Interviewer: How does an antibody grip a surface with so many polar and acidic side chains and so few greasy ones? That is the problem at this site on an MmcQ/YjbR family DNA-binding protein from Coprobacillus cateniformis.

The target is: MKTRQEIITYCLTYQNVYEDYPFSDTNWTCMRHHENHKIFAWIFERNGSIWVNVKGTKGWLDFFREKYKSVVPGYHLSKEHWNSIILDGTVDPKDIEIMIQESYDITLVKRKRK

The starting Fv is: VH: EVQLVQSGAEVKKPGESLKISCRGSGYTSTNHMDGWVRQMPGKGLEWMGIIVPLIDLTRYSPSFQGQVTISADKSINTAYLQWSSLKASDTAMYYCARTPLKRPKKLSNKEYWGQGTLVTVSS VL: DIQMTQSPSSLSASVGDRVTITCRASQSFTLSLNWYQQKPGKTPKLLIYAADKLYSGVPSRFSGSGSGTDFTLTISSLQPEDFATYYCQQYLNLSSYSFGQGTKVEIK

Structure prediction before any mutation:
């Protein structure tokens, strides 16, 4: 998985999701849940590669940053809650799927306060 | 105008191989998900697995993992379901279903079904 | 894996009756549920998606409701063409899609 279309297509296989362009700069694609409209992936081009921002728990964020040179703290997002995956061919596609799945799962839950 | 046309009915013996097809026609994006559904005689629907040809993604139900092979040929807009060695218990109707993977902001679901392929496996 | 159990397995009803079919999931979810209609020898037809959304071209007498583990298909006034078998389907995870066992609706 290296191209923008490939990552968007993979994200679209998740249930009840949609592709959105919240800025006039269409370089920034976000993938949202229909249920609560939260973003589980940002997809954009930077420095000649496609980047994917994913939300994660601290343990998983740290694990993947340690495992991969091309997994770095989230670009333009909280470094405590997000990683960027640089799709330069060095990150195992199975691990890309794991990181996206975690981001999908943890962003699906909506907490309501009365 | 998307249509899914499945290959014709098959009569086979146990131990034989088989590959059935599901071909899309009309306007087609290469960005879709094809699923396979089994219905044994007099029984309900069973989900078997899916393929997303654009990204070479295949997923199987646990009951069908290792029992069948799902594949696709993007150049002819066709998905396949394949057995290496048929059993009598494979006698069933097999449906393909296609979901486009362009999901608009407003929730909608377009879904297309093939007509089914009857597979009969008997001595 | 999420197991889907439908209730009842079959029912007899008259034209004009209100029919209710339930589907129970072994795990909780909110929107990832479809309802299908199938007549003998025909392909399944999508009626309801995302638990409660009416598919295009489906009559408004069909409705879906529920969340969590309990989901319901309702036919407000049964018509002659509604005698069929109905299936719920969950689609939470690509590796675990599953159908309920079906509910046959017959003429009384």
């Amino acid at each position: 998985m290296k191209t923008r279309q490939e990552i968007i297509t993979y994200c679209l296989t998740y249930q009840n999701v949609y592709e959105d362009y919240p800025f006039s700069d269409t370089n920034w694609t976000c993938m949202r849940h229909h249920e609560n409209h939260k973003i589980f992936a940002w997809i954009f081009e930077r420095n000649g590669s496609i980047w994917v921002n994913v939300k994660g728990t601290k343990g998983w964020l740290d694990f993947f940053r340690e495992k991969y040179k091309s997994v770095v703290p989230g670009y333009h997002l909280s470094k405590e809650h997000w990683n960027s995956i640089i799709l330069d061919g060095t990150v195992d596609p199975k691990d890309i799927e794991i990181m996206i799945q975690e981001s999908y799962d943890i962003t699906l839950v909506k907490r309501k306060r009365k | 105008e998307v249509q899914l046309v499945q290959s014709g009915a098959e009569v086979k013996k146990p131990g034989e191989s088989l590959k059935i097809s599901c071909r899309g026609s009309g306007y087609t994006s290469t960005n879709h998900m094809d699923g396979w559904v089994r219905q044994m005689p007099g029984k309900g629907l069973e989900w078997m697995g899916i393929i997303v040809p654009l990204i070479d993604l295949t997923r199987y139900s646990p009951s069908f993992q290792g029992q069948v092979t799902i594949s696709a040929d993007k150049s002819i807009n066709t998905a396949y379901l394949q057995w290496s060695s048929l059993k009598a218990s494979d006698t069933a109707m097999y449906y393909c279903a296609r979901t486009p993977l362009k999901r608009p902001k407003k929730l909608s679901n377009k879904e297309y079904w093939g007509q089914g392929t009857l597979v009969t496996v008997s001595s | 894996d999420i197991q889907m159990t439908q209730s009842p397995s079959s029912l007899s009803a008259s034209v004009g009756d209100r029919v209710t079919i339930t589907c129970r999931a072994s795990q909780s979810f909110t929107l990832s549920l479809n309802w299908y209609q199938q007549k003998p020898g025909k392909t399944p037809k999508l009626l309801i998606y995302a638990a409660d959304k009416l598919y295009s071209g489906v009559p408004s007498r069909f409705s879906g409701s529920g969340s969590g583990t309990d989901f319901t298909l309702t036919i407000s006034s049964l018509q002659p063409e509604d005698f069929a078998t109905y299936y719920c389907q969950q689609y939470l995870n690509l590796s675990s899609y599953s159908f309920g066992q079906g509910t046959k609706v017959e003429i009384k």

Designer: Every structure and outcome here is computed, with no binding measured. Numbering is sequential along each chain; binder residues carry VH or VL, and the rest are the target's.

Initially, CDR-H1 and CDR-H2 cover the helix bearing Q5, E6, T9 and Y10, while VH R59 pairs with E97. CDR-H3 reaches L12, T13, Y18 and H34, and VL meets T13, Q15, N16 and E35.

Interviewer: True or false: the mutant with VH L54Q, VH I55M and VH R103I binds more strongly.

Designer: False; predicted binding is far weaker. The two CDR-H2 residues originally cover the helix, and VH R103 in CDR-H3 hydrogen-bonds to the L12 backbone. Isoleucine's side chain cannot make that bond, but the mutant has no reliable pose, so the cause is uncertain.

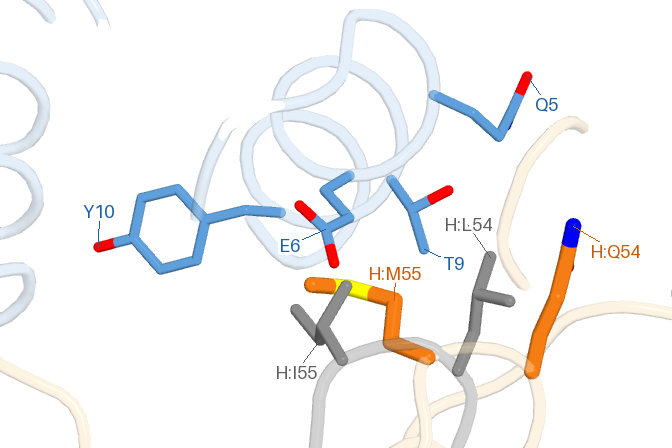
VH I55M and VH L54Q beside Q5, E6, T9 and Y10, with old side chains gray, new ones orange and target residues blue. Throughout, dashed lines are the polar contacts of just the one model drawn; the text follows the consensus of the predictions, so the two can differ.

Interviewer: Do VH L54S, VL L31F and VL L94Y undermine the best design so far?

Designer: No, the mutant is predicted to keep pace. Serine gives up most of the helix packing, while phenylalanine still rests on E35. Tyrosine trades T13 for Y10 and a hydrogen bond to E97. Gains and losses may cancel, and the starting design stays.

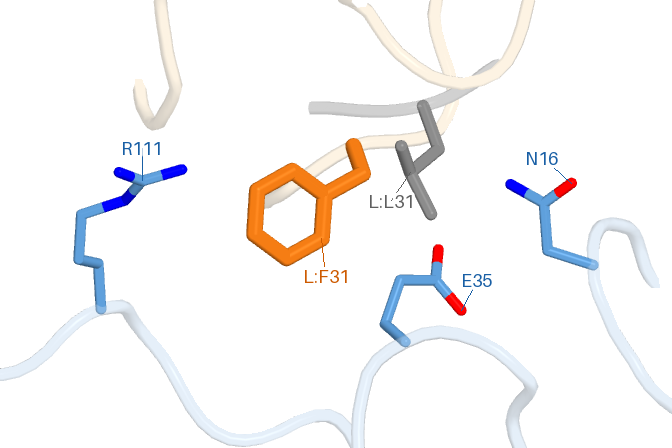
VL L31F with N16, E35 and R111.

Interviewer: Would VH L101F, VH R103P and VL L92V leave it binding any differently?

Designer: Yes, more weakly in the model. At VH 101, in CDR-H3, packing moves from L12 and T13 to T9 and L12. Proline loses the L12 hydrogen bond, and VL 92 still only grazes Q15. The pose shifts and CDR-H3 loses contacts with Y18 and H34, suggesting a poorly seated loop.

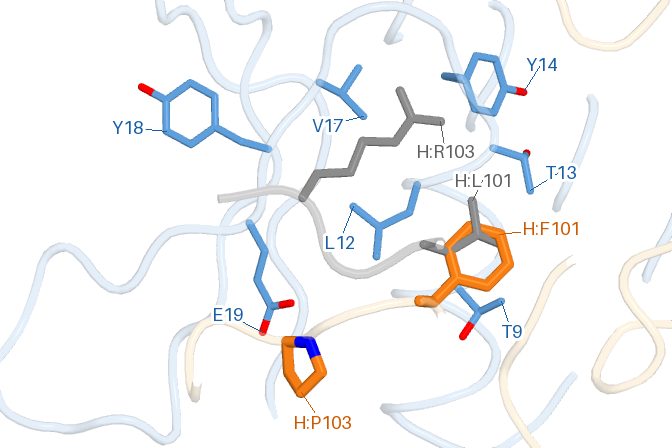
VH L101F and VH R103P with the target around L12, T13 and Y18.

Interviewer: Might VH P104T with VL Y91D be expected to bind more poorly?

Designer: No; it should bind better, and both changes carry forward. The contacts don't explain why. Threonine lacks proline's backbone hydrogen bond to H34 in this model, and aspartate, in CDR-L3, stays against Q15 but loses its own backbone bond there.

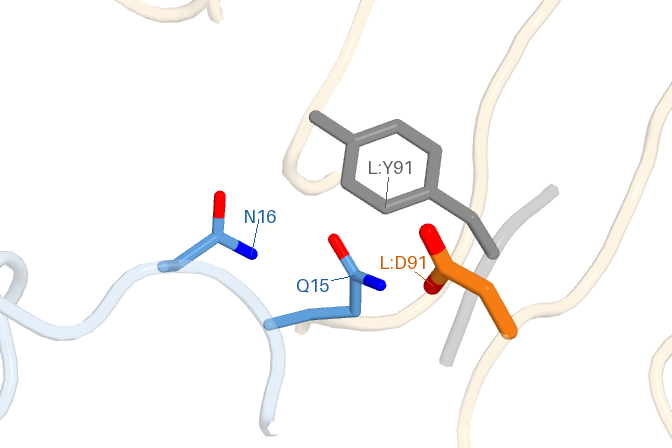
VL Y91D with Q15 and N16.

Interviewer: Is VH L101V with VL D91A affinity-enhancing, affinity-reducing or neutral?

Designer: Affinity-reducing, by prediction. The shorter valine keeps L12 but loses T13, while alanine swaps packing on Q15 for a backbone hydrogen bond. CDR-H3 gains salt bridges to E19 and D20, but these apparently don't repay the losses, which include the bonds from VH R103 to L12 and VL Y97 to Q15.

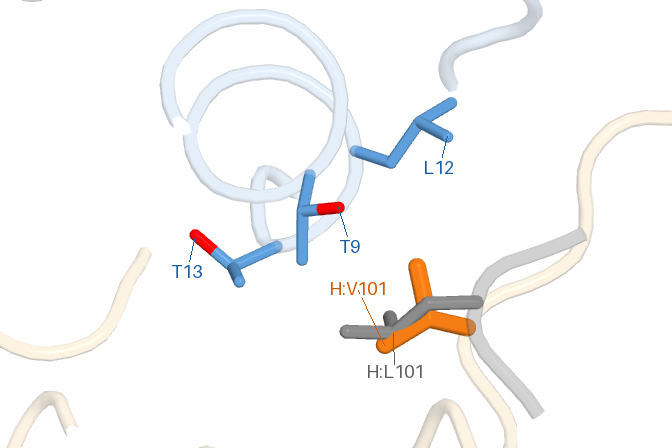
VH L101V with T9, L12 and T13.

Interviewer: Up, down or flat for VH R59L with VL D52N?

Designer: Far down in predicted binding, with no dependable pose. Leucine cannot replace the salt bridge from VH R59 to E97. Since VL D52 has no steady target contact, the lost charge pair is the likelier cause, though it isn't isolated.

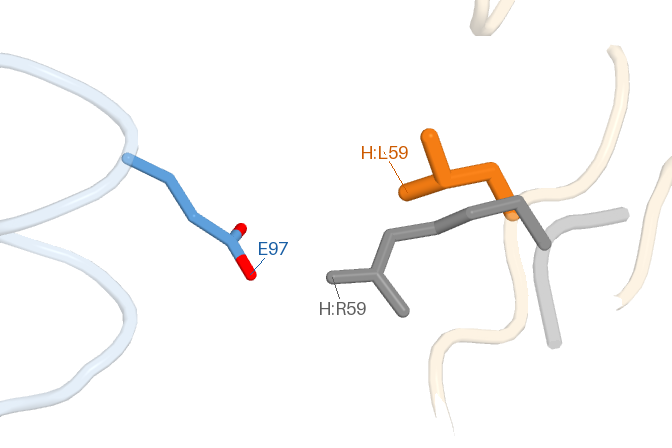
VH R59L with E97.

Interviewer: True or false: VH L101N with VL L94M strengthens binding.

Designer: False; computed binding falls sharply, and no convincing pose emerges. Both leucines lie against T13, and VH L101 also covers L12. Polar asparagine probably suits that nonpolar contact poorly, although methionine may share the blame.

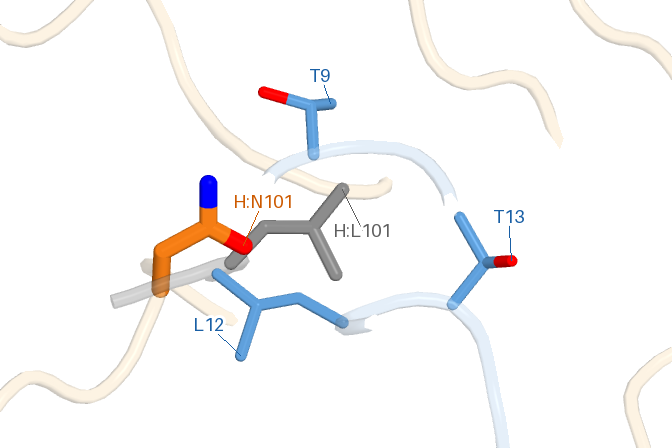
VH L101N with T9, L12 and T13.

Interviewer: Do VH R103S and VH T104L undermine the best design so far?

Designer: Yes, predicted binding weakens. In that design, VH R103 hydrogen-bonds to the backbones of L12, Y14 and E19 and lies against L12 and Y18. Serine engages only E19, probably lacking the reach for more. Leucine, like threonine, merely brushes the target.

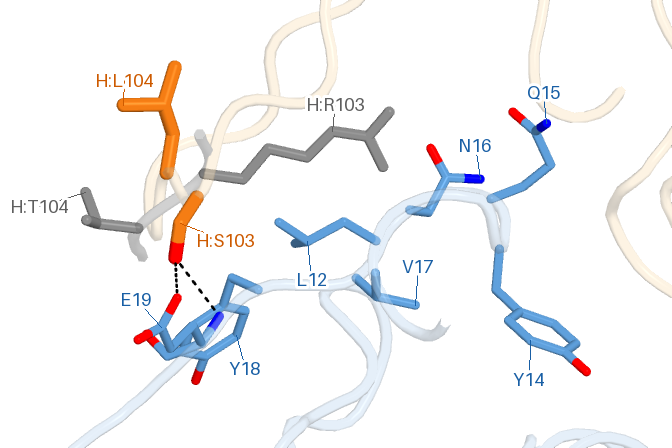
VH R103S and VH T104L with L12, Y14, Y18, E19 and neighbouring residues.

Interviewer: Would VH R103I with VL N93Q bind any differently?

Designer: Yes, far more weakly by prediction. Isoleucine keeps Y18 and the backbone bond with E19, but cannot donate arginine's bonds to L12 and Y14. VL 93 moves from grazing Q101 to packing against Y14. The pose shifts and the E97 salt bridge breaks, so the damage seems to spread.

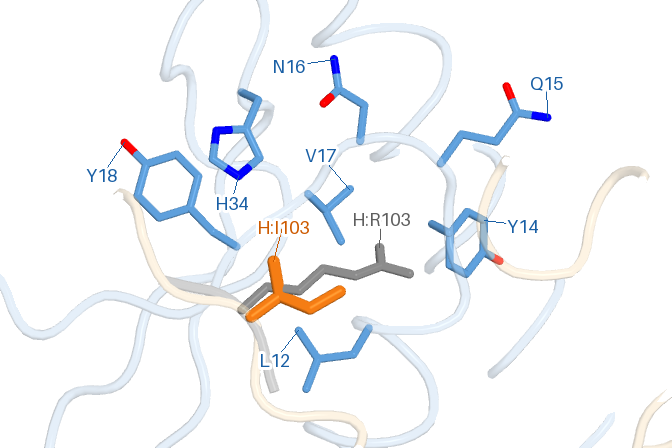
VH R103I with L12, Y14, Y18 and neighbouring residues.

Interviewer: Might VL D91S with VL L92Q be expected to bind more poorly?

Designer: No; better binding is expected, and both changes stay. Serine keeps the Q15 contact. Where leucine only skims Q101, glutamine hydrogen-bonds to D105. VL N93 also gains a bond to Q101, and VL T30 reaches L108. An amide plausibly suits this polar helix face better than a hydrocarbon.

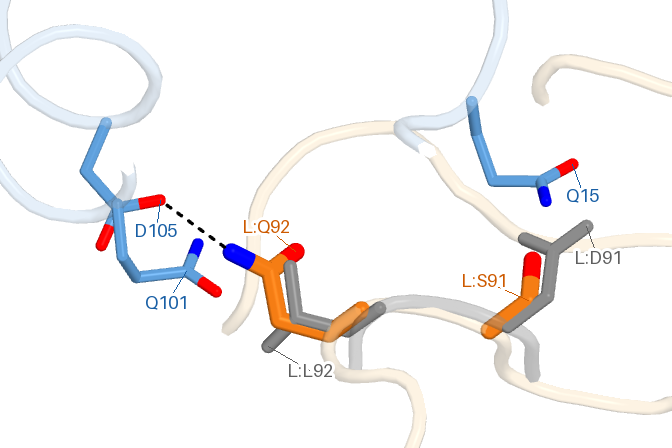
VL L92Q and VL D91S with Q15, Q101 and D105.

Interviewer: How would you categorise VH K105R, VH K106E and VL L94I?

Designer: As affinity-enhancing in the model, so all three carry forward. Lysine at VH 105 only rests on Y18, whereas arginine's broad guanidinium group allows packing and hydrogen bonds with both Y18 and H37. VH 106 has no steady contact either way, and isoleucine keeps T13. Arginine is the most visible explanation, but isn't tested alone.

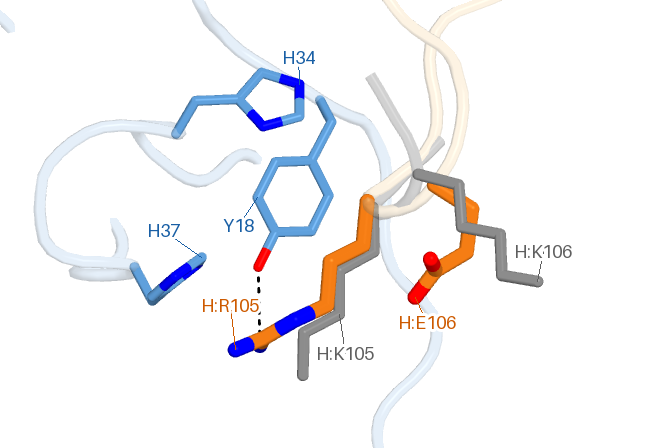
VH K105R and VH K106E with Y18, H34 and H37.

Interviewer: Up, down or flat for VH M33W, VH L54W and VH L57M?

Designer: Steeply down, says the prediction. Tryptophan at VH 33 keeps T13, tryptophan at VH 54 loosens the Q5 contact, and methionine settles against Y10. Meanwhile VH R103 loses Y18 and E19, and VH R105 stops packing on H37. Added bulk along the helix may displace CDR-H3.

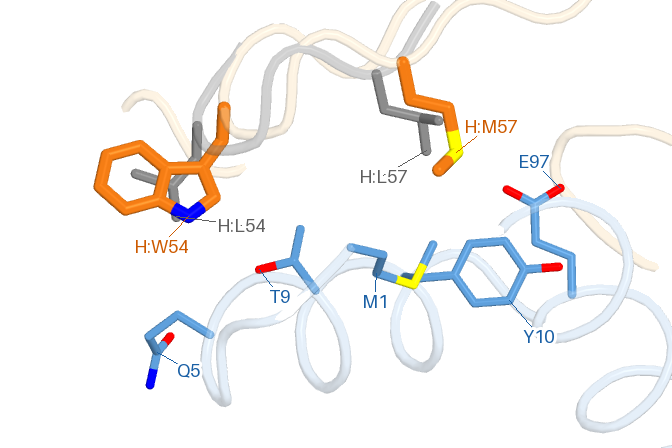
VH L57M and VH L54W with M1, Q5, T9, Y10 and E97.

Interviewer: True or false: VH I55P with VL Y49F strengthens binding.

Designer: False; modelled binding is much weaker. Proline still meets E6 and T9, and the framework residue VL 49 still only brushes N16. However, VH N31 loses its hydrogen bond to T9, and VH R103 lets go of L12. Proline's constrained backbone might reshape CDR-H2 and disturb neighbouring loops.

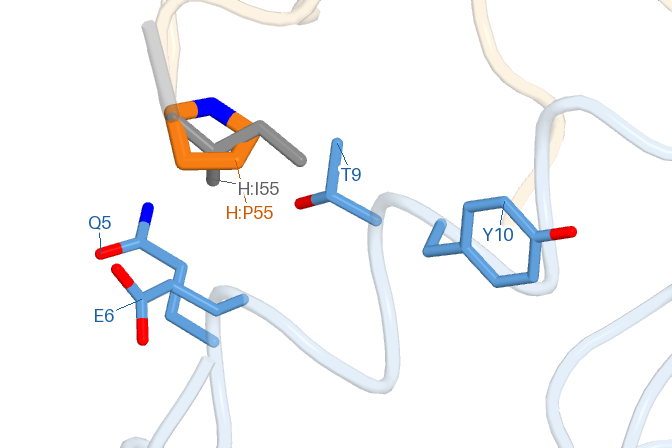
VH I55P with Q5, E6, T9 and Y10.

Interviewer: Do VH L57N, VH L107P and VH N109Y undermine the best design so far?

Designer: Yes, weaker binding is predicted. VH 57 remains marginal and proline packs against H34, but tyrosine loses asparagine's hydrogen bond to N16. VH T104 also loses the backbone bond to H34 that it has by now, and VH R105 its packing on H37. New VL bonds to Q15 seem not to compensate.

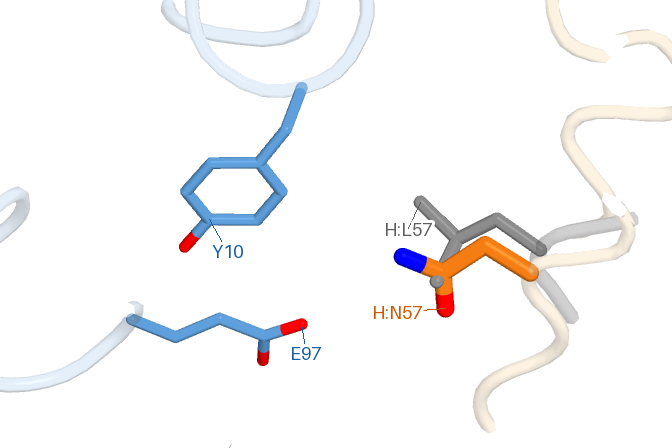
VH L57N with Y10 and E97.

Interviewer: Would VH I55V, VH L101V and VH N109D leave it binding any differently?

Designer: Yes, much more weakly in the model. Both valines keep their predecessors' contacts and even add one, but aspartate loses N16. VH N31 loses its T9 bond, and VH R103 slides from L12 toward T13, Q15 and N16. Shorter side chains may seat the loops differently, so touching more residues need not help.

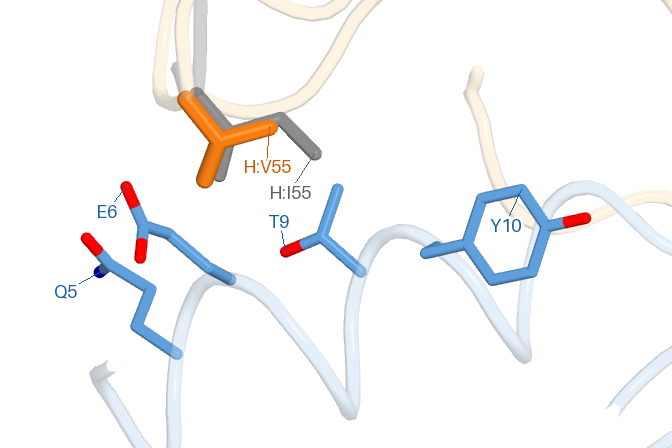
VH I55V with Q5, E6, T9 and Y10.

Interviewer: Which design comes out best overall?

Designer: The one carrying VH P104T, VH K105R, VH K106E, VL Y91S, VL L92Q and VL L94I. It is predicted to bind far better than the start, with a confidently modelled interface.

Its sequence is: VH: EVQLVQSGAEVKKPGESLKISCRGSGYTSTNHMDGWVRQMPGKGLEWMGIIVPLIDLTRYSPSFQGQVTISADKSINTAYLQWSSLKASDTAMYYCARTPLKRTRELSNKEYWGQGTLVTVSS VL: DIQMTQSPSSLSASVGDRVTITCRASQSFTLSLNWYQQKPGKTPKLLIYAADKLYSGVPSRFSGSGSGTDFTLTISSLQPEDFATYYCQQSQNISSYSFGQGTKVEIK

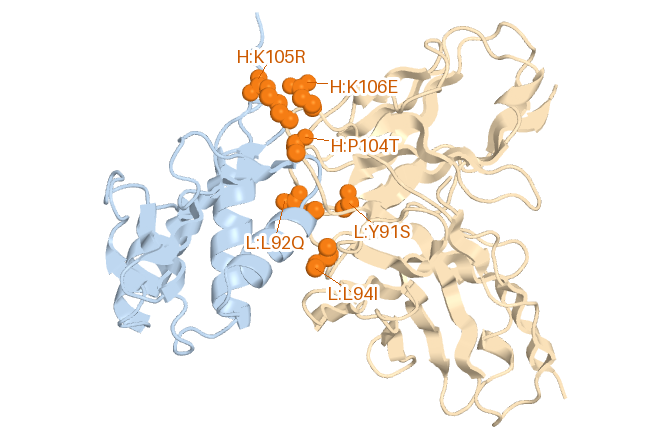
The final complex, with the target pale blue, the binder pale orange and side chains that differ from the start as orange spheres.

Interviewer: What does this target want from a binder?

Designer: Changes come in groups, so individual roles are inferences. The predictions favor arginine at VH 59 for E97, at VH 103 for the L12 and Y14 backbone, and at VH 105 for Y18 and H37. They favor aliphatic packing, with VH L101 on L12 and T13, VH I55 on E6 and T9, and VL I94 on T13.

Around those, they favor neutral polar partners: VH N31 for T9, VH N109 for N16, VL S91 and VL Y97 for Q15, VL Q92 for D105, and VL N93 for Q101.

They argue against replacing VH R59, VH L101 or VH R103, crowding the helix with tryptophans, or putting proline at VH 55. Above all, avoid gaining new contacts at the cost of the hold that VH R103 has on L12.